# Substitutions in a minibinder against a TetR/AcrR family regulator

The target was the TetR/AcrR family transcriptional regulator C-terminal domain-containing protein from Streptomyces sp. TRM68367.

Target sequence: MRRLAERLGTGSTTLYWHVKTKDDVLDLALDAIFHDVPVPRGGGDWCRDVTALLTGWRAALLAHPWSAALLSRPMLGPNVLARSEFLYATLRAAGITGPHLTAAAYGLSNYVIGSALMQATWQPGDDDAAQRAAQEHVQAGADRYPTLAAHGPFTGGDWDTTFTLGLTYLLDGILANAVG

Starting binder: GDDDDDDDDDEKAKKLMDKIIEKLKKKREEIKDDPNLKNLYDMVDELIKFFTEMKKTGMYNLPDAIIFENVLESFL

Co-folded model of the target and the binder:
Amino acid sequence: MRRLAERLGTGSTTLYWHVKTKDDVLDLALDAIFHDVPVPRGGGDWCRDVTALLTGWRAALLAHPWSAALLSRPMLGPNVLARSEFLYATLRAAGITGPHLTAAAYGLSNYVIGSALMQATWQPGDDDAAQRAAQEHVQAGADRYPTLAAHGPFTGGDWDTTFTLGLTYLLDGILANAVG
Amino acid sequence: GDDDDDDDDDEKAKKLMDKIIEKLKKKREEIKDDPNLKNLYDMVDELIKFFTEMKKTGMYNLPDAIIFENVLESFL
């Protein structure tokens, strides 16, 4: 008979003593999503490794739509911490230190979280009705907002391509400004 | 094949969510009169509200329901 604590990598007694509220239970469930996020082997191209980690992180959040409501909470479970440790260690091994390490790690993490939250908000359960309504609203104001009407976030854009390009911009900026 | 039949995964998820809510309600009834378990009672009550709303909106899948069952196994 397997206990949840064994599946999450904690002892069952530790789980019982740390769980006091509904939010504690949801934090454990949120961390369980990350059990299957691949952690790269490391030791290679740090940009490729960070891209692989964060792409897997985004995919885990999108596969579990209920998680979007919890993304503002501190994520301190063992599965999330293992992935966060890999991110920080990888950036540090690339020569990124001090305030640059904090900025790089927060910028990358916030980009993943914000990207997943935005997509889940506008396309819940792959339902694009909210996205279409937003596009129609912007089109109605096209005289005042011609750039948004032509190129705005709801013009049928590819969420995956936009995420990958934005991640590339962040990594290029980090490489140019924070790596010695 | 039968292992890849996604047509019944929605039904499995609904049944598992019903089971989770039922177990929580049984737990709430079990502990309602113990003043030493007030915090546990409040936690279980809030979980019932959360899962009832999640069932109503349908914003979960079968892997989610399995995760929730596993998380709750120690309390039920």

No experimental measurements were involved; all structures and binding effects were predicted computationally.

Variant 1. The substitution S74→K, in the binder's third helix, increased predicted affinity. Serine had only grazed the target's L4, whereas lysine lay against the target's Y16, probably because its long chain could reach the aromatic ring. The binder's loop residue M59 also moved from the target's P124 to P65. This became the working design.

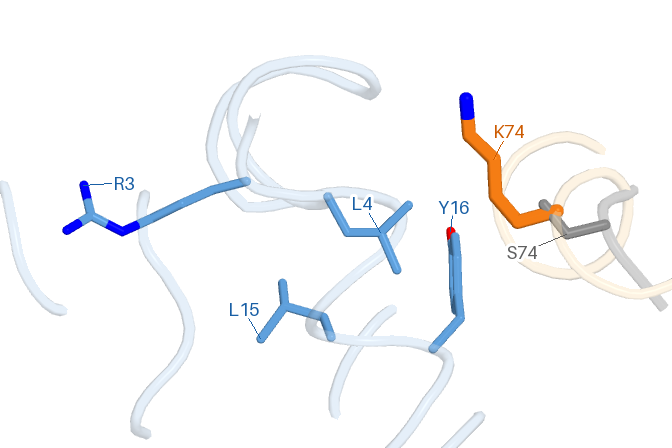
S74→K near the target's L4 and Y16, with the old side chain gray, the new one orange and target residues blue. Only one of the repeated predictions is pictured each time, with dashes for its possible hydrogen bonds; the description keeps to bonds found in a majority of the models.

Variant 2. Combining L47→G in the second helix with D64→G in the third sharply decreased predicted affinity. L47 had rested against the target's K22 and V25, while D64 had hydrogen-bonded to the target's H64 and W66. The model could not place this variant reliably. Glycine removes the side chain and tends to destabilize helices, so either substitution could have been responsible.

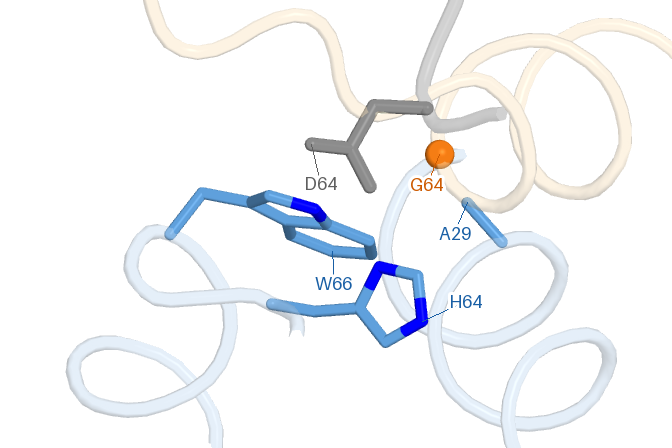
D64→G beside the target's H64 and W66.

Variant 3. With M43→A in the second helix and D64→G, the binder was much less likely to bind, by the model. Alanine kept methionine's contact with the target's T21 but not with K20, and glycine only brushed the target's H64 and W66. The binder's M54 and M59 also lost contact with the target's W66 and P65, respectively, suggesting that this end of the interface had loosened.

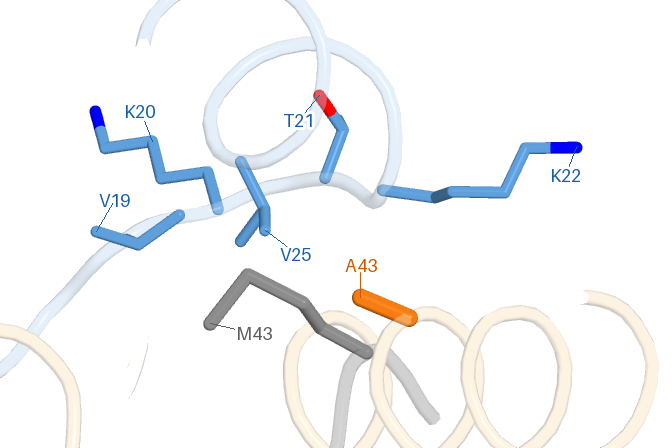
M43→A near the target's K20 and T21.

Variant 4. F68→Y and K74→L, both in the third helix, lowered predicted affinity greatly. F68 had sat against the target's A29 and W66, and K74 against the target's Y16. No dependable binding arrangement emerged. Tyrosine's hydroxyl may have been awkward in a nonpolar spot, or leucine may have been a poor replacement for the longer lysine.

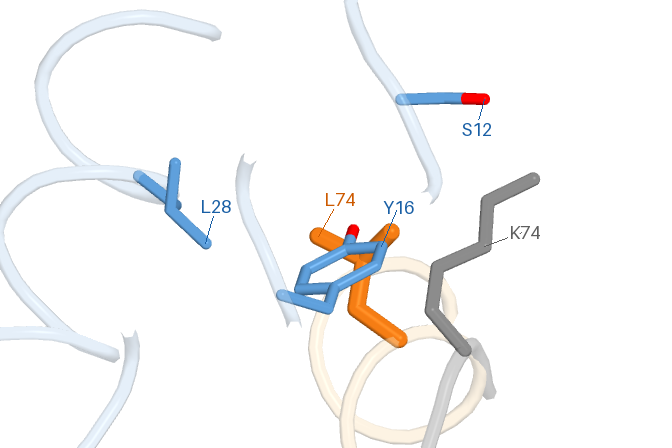
K74→L near the target's Y16 and L28.

Variant 5. The pair D64→K and I67→V produced a large drop in predicted affinity. Lysine reversed the charge of the residue bonded to the target's H64 and W66, and valine shortened a third-helix side chain that had touched the target's A29 and A32. Either might have spoiled the fit, but the modelled complex was too uncertain to show how.

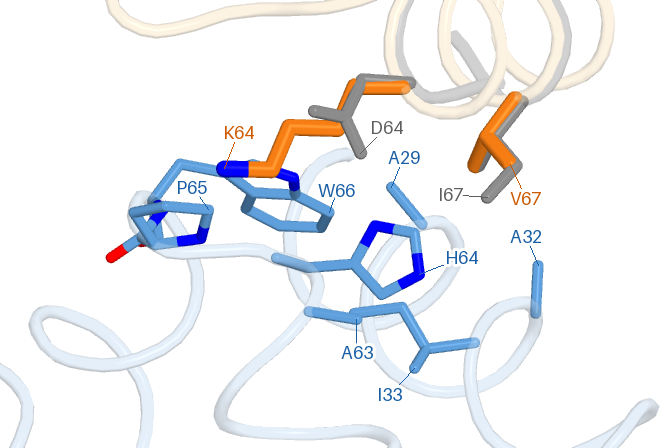
I67→V and D64→K near the target's A29, A32, H64 and W66.

Variant 6. D64→L together with K74→I made binding far less likely, by the model. Leucine could not form aspartate's side-chain hydrogen bonds to the target's H64 and W66, and isoleucine had less reach than the lysine beside the target's Y16. These explanations remained inferences, since the binder found no convincing position.

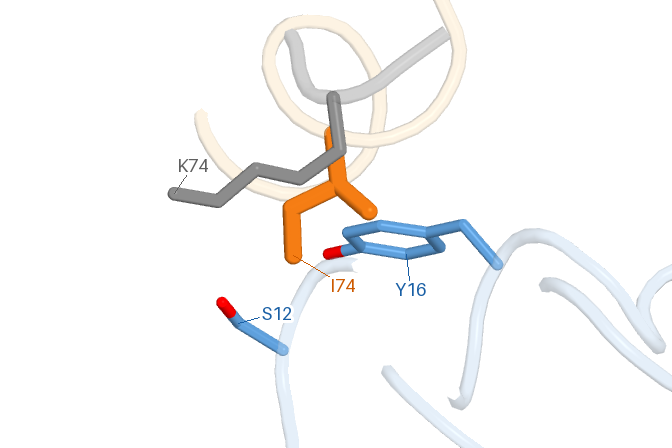
K74→I near the target's S12 and Y16.

Variant 7. After E46→L and F50→I in the second helix, predicted affinity fell steeply. Both original residues had contacted the target's K22, and F50 had also covered the target's L26. The new contacts could not be established. Losing a negative charge near lysine, or a broad ring over leucine, was a plausible cause.

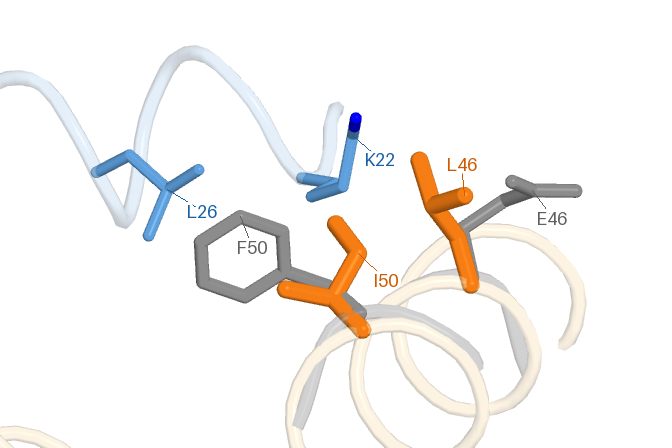
F50→I and E46→L beside the target's K22 and L26.

Variant 8. P63→E and N70→K, in the third helix, raised predicted affinity. Glutamate made fuller contact with the target's H64 than proline had, although it brought a negative charge close to the target's acidic D36. Position 70 had no consistent target contact before or after. The packing on histidine may have helped, but neither substitution was tested alone. Both entered the working design.

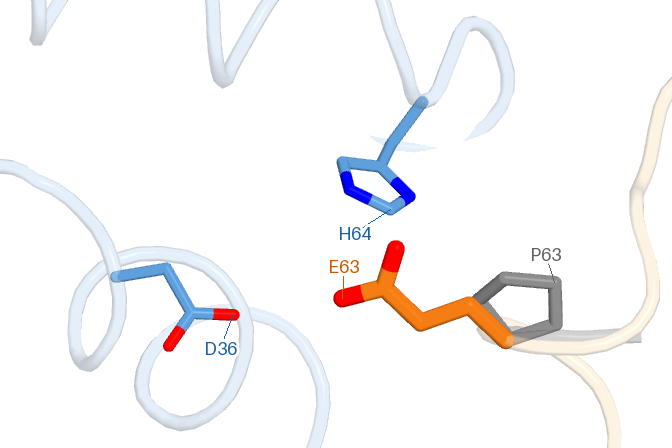
P63→E near the target's D36 and H64.

Variant 9. Introducing M43→E and F50→Y made the binder more likely to bind, by the model. Glutamate retained methionine's contact with the target's T21, gave up V25 and added a hydrogen bond to the backbone of K22, a plausible source of the gain. Tyrosine met the target's K22 and L26, as phenylalanine had. The binder also shifted, bringing its V71 and L72 onto the target's V25 and taking its F75 off the target's V19. Both substitutions were carried forward in the working design.

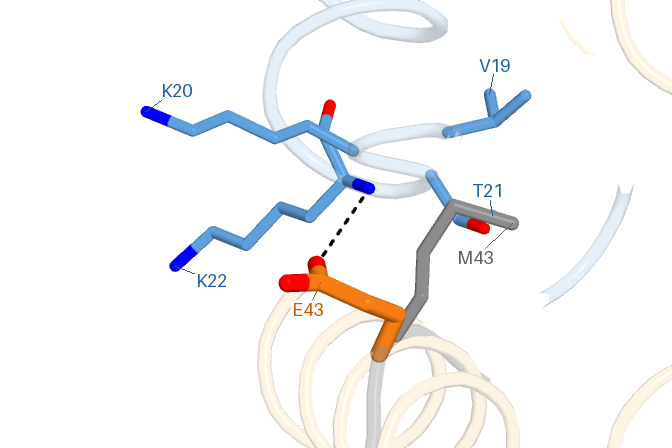
M43→E near the target's T21 and K22.

Variant 10. On its own, V71→N in the third helix caused a large decrease in predicted affinity. Valine had nestled among the target's V25, L28 and A29, whereas the asparagine variant could not be positioned with confidence. This nonpolar patch probably offered an amide few hydrogen bonds to replace those it would make with water.

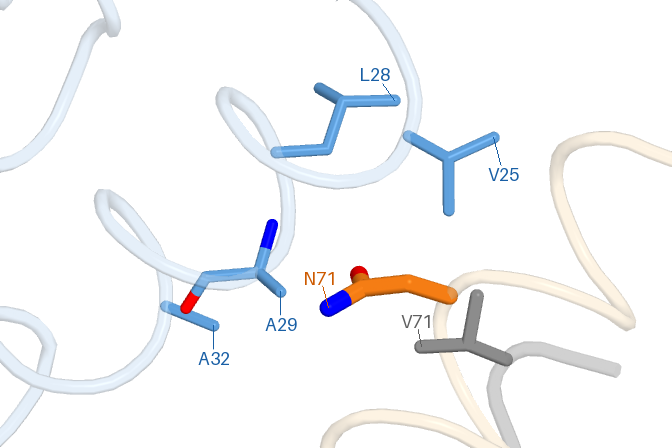
V71→N among the target's V25, L28 and A29.

Variant 11. L47→Y with F75→H, near the end of the third helix, left the binder much less likely to bind, by the model. Tyrosine lost leucine's contact with the target's K22 but hydrogen-bonded to D24 and the backbone of V25. Histidine left the target's T21 for V25 and D23, bonding to the latter's backbone. The binder shifted, separating its E43 from the target's T21 and K22, and its Y50 from K22. The new bonds apparently did not compensate.

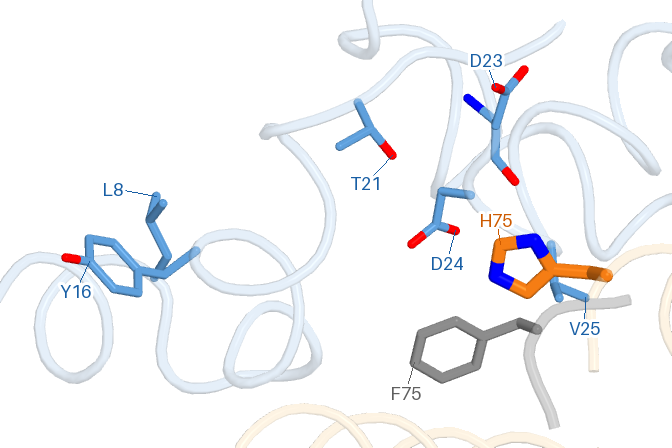
F75→H near the target's T21, D23 and V25.

Variant 12. Predicted affinity for L40→M plus L47→E, both in the second helix, was far below that of the working design. L40 had only skimmed the target's T21, while L47 had lain on the target's K22 and V25. No trustworthy complex was obtained. A charge against valine was the likelier problem, even with a lysine nearby.

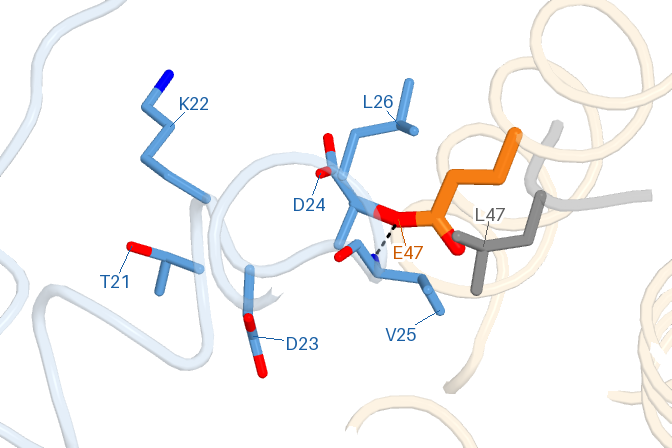
L47→E beside the target's K22 and V25.

Variant 13. Making E46→R and D64→E together decreased predicted affinity substantially, and the binder's placement became uncertain. E46 had formed a salt bridge with the target's K22, which arginine would be expected to repel. Glutamate preserved the charge at position 64, but its extra length may have misaligned the hydrogen bonds to the target's H64 and W66.

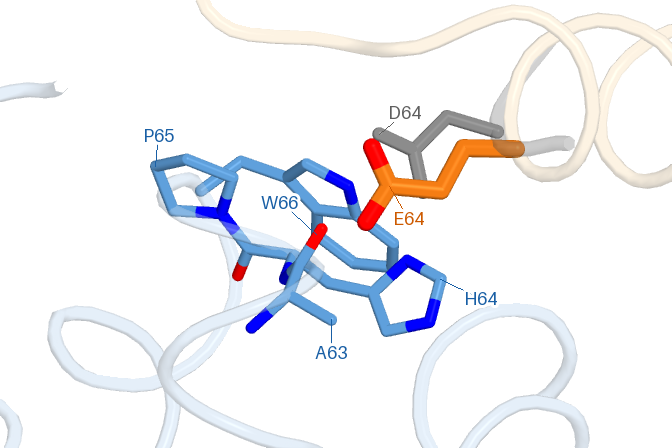
D64→E beside the target's H64 and W66.

Variant 14. The model rated D64→N with F75→W as far less likely to bind. Asparagine still touched the target's W66 but lost aspartate's hydrogen bonds to it and to H64. Tryptophan extended phenylalanine's contact with the target's T21 to K20 and V25, and hydrogen-bonded to the target's backbone. The loss at position 64 may have outweighed these additions, or the larger ring may have fitted poorly.

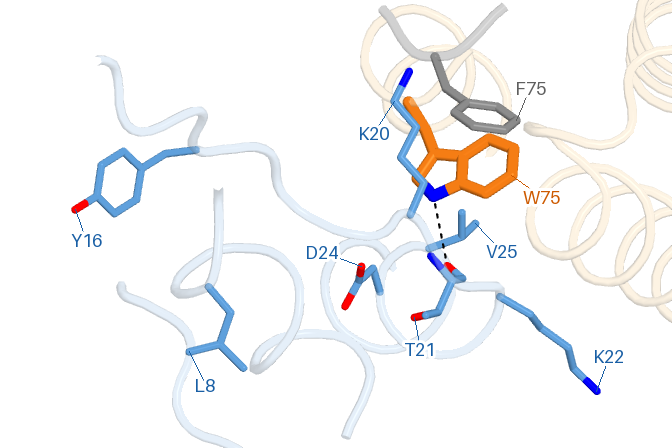
F75→W near the target's K20, T21 and V25.

Variant 15. The single substitution L47→A reduced predicted affinity sharply. Alanine still touched the target's K22 but no longer reached V25, and the binder's E43 lost both its contact with the target's T21 and its bond to the K22 backbone. Leucine thus seemed to fill a space and hold its neighbor in position.

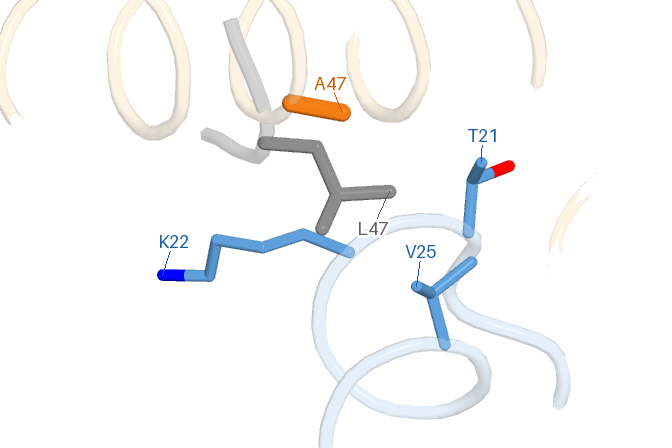
L47→A near the target's K22 and V25.

Variant 16. L40→M combined with D64→S left predicted affinity essentially unchanged. Methionine lost leucine's faint contact with the target's T21. Serine packed only against the target's W66 but kept the hydrogen bonds to both H64 and W66, suggesting that these mattered more than charge. The binder's E63 left the target's H64, while its I67, K74 and F75 gained contacts with the target's I33, L28 and V19, respectively. The working design stayed as it was.

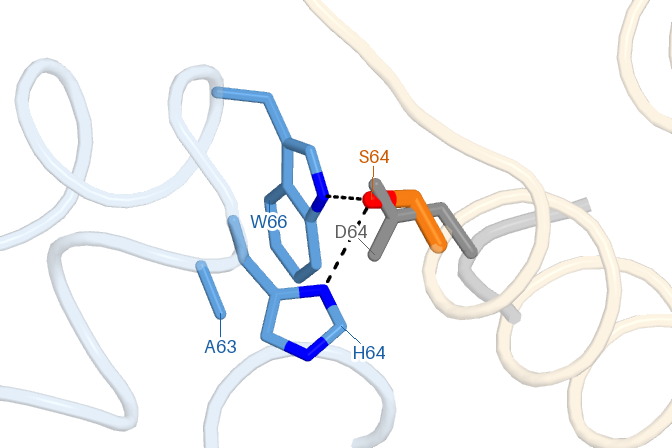
D64→S beside the target's H64 and W66.

Variant 17. With N36→D in a binder loop and F68→H, predicted affinity decreased greatly. Position 36 had no stable target contact in either form, and histidine touched the target's A29 and W66, as phenylalanine had. The contacts did not explain the result, although a smaller, more polar ring may have suited this surface less well.

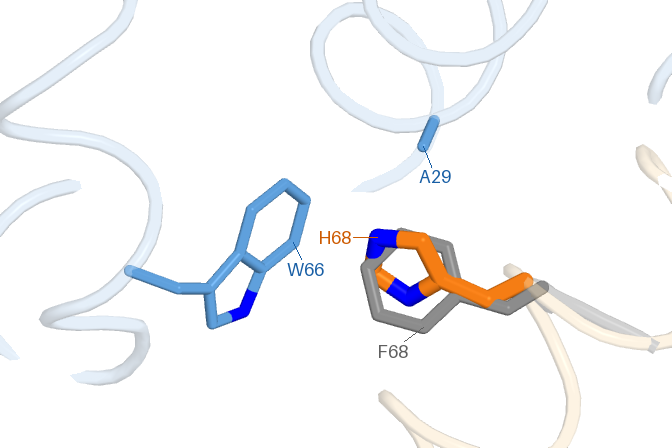
F68→H beside the target's A29 and W66.

The best design was variant 9, which combined M43→E, F50→Y, P63→E, N70→K and S74→K. Its modelled interface was confident, and its predicted affinity was far above that of the starting binder.

Final binder: GDDDDDDDDDEKAKKLMDKIIEKLKKKREEIKDDPNLKNLYDEVDELIKYFTEMKKTGMYNLEDAIIFEKVLEKFL

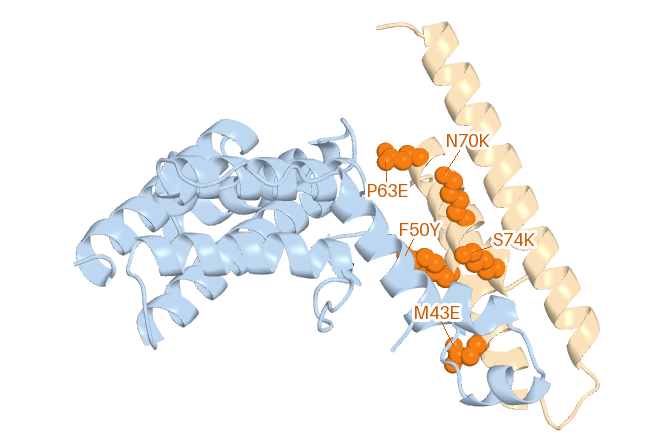
The final complex, with the target pale blue, the binder pale orange and the side chains that differ from the start shown as orange spheres.

Against this target, the predictions favored a nonpolar core from the binder's second and third helices, laid over the target's V25, L26, L28 and A29. The clearest preferences were leucine at binder position 47 and valine at 71, where alanine and asparagine, respectively, were each costly alone. Paired substitutions gave weaker support for keeping I67, F68 and F75, and an aromatic ring at 50.

Around that core, the predictions favored lysine at binder position 74, acidic residues at 43 and 46 facing the target's K22, and a short side chain at 64, aspartate or serine, that could hydrogen-bond to the target's H64 and W66. They argued against shrinking the core residues, making them polar or adding hydrogen bonds at the expense of established contacts.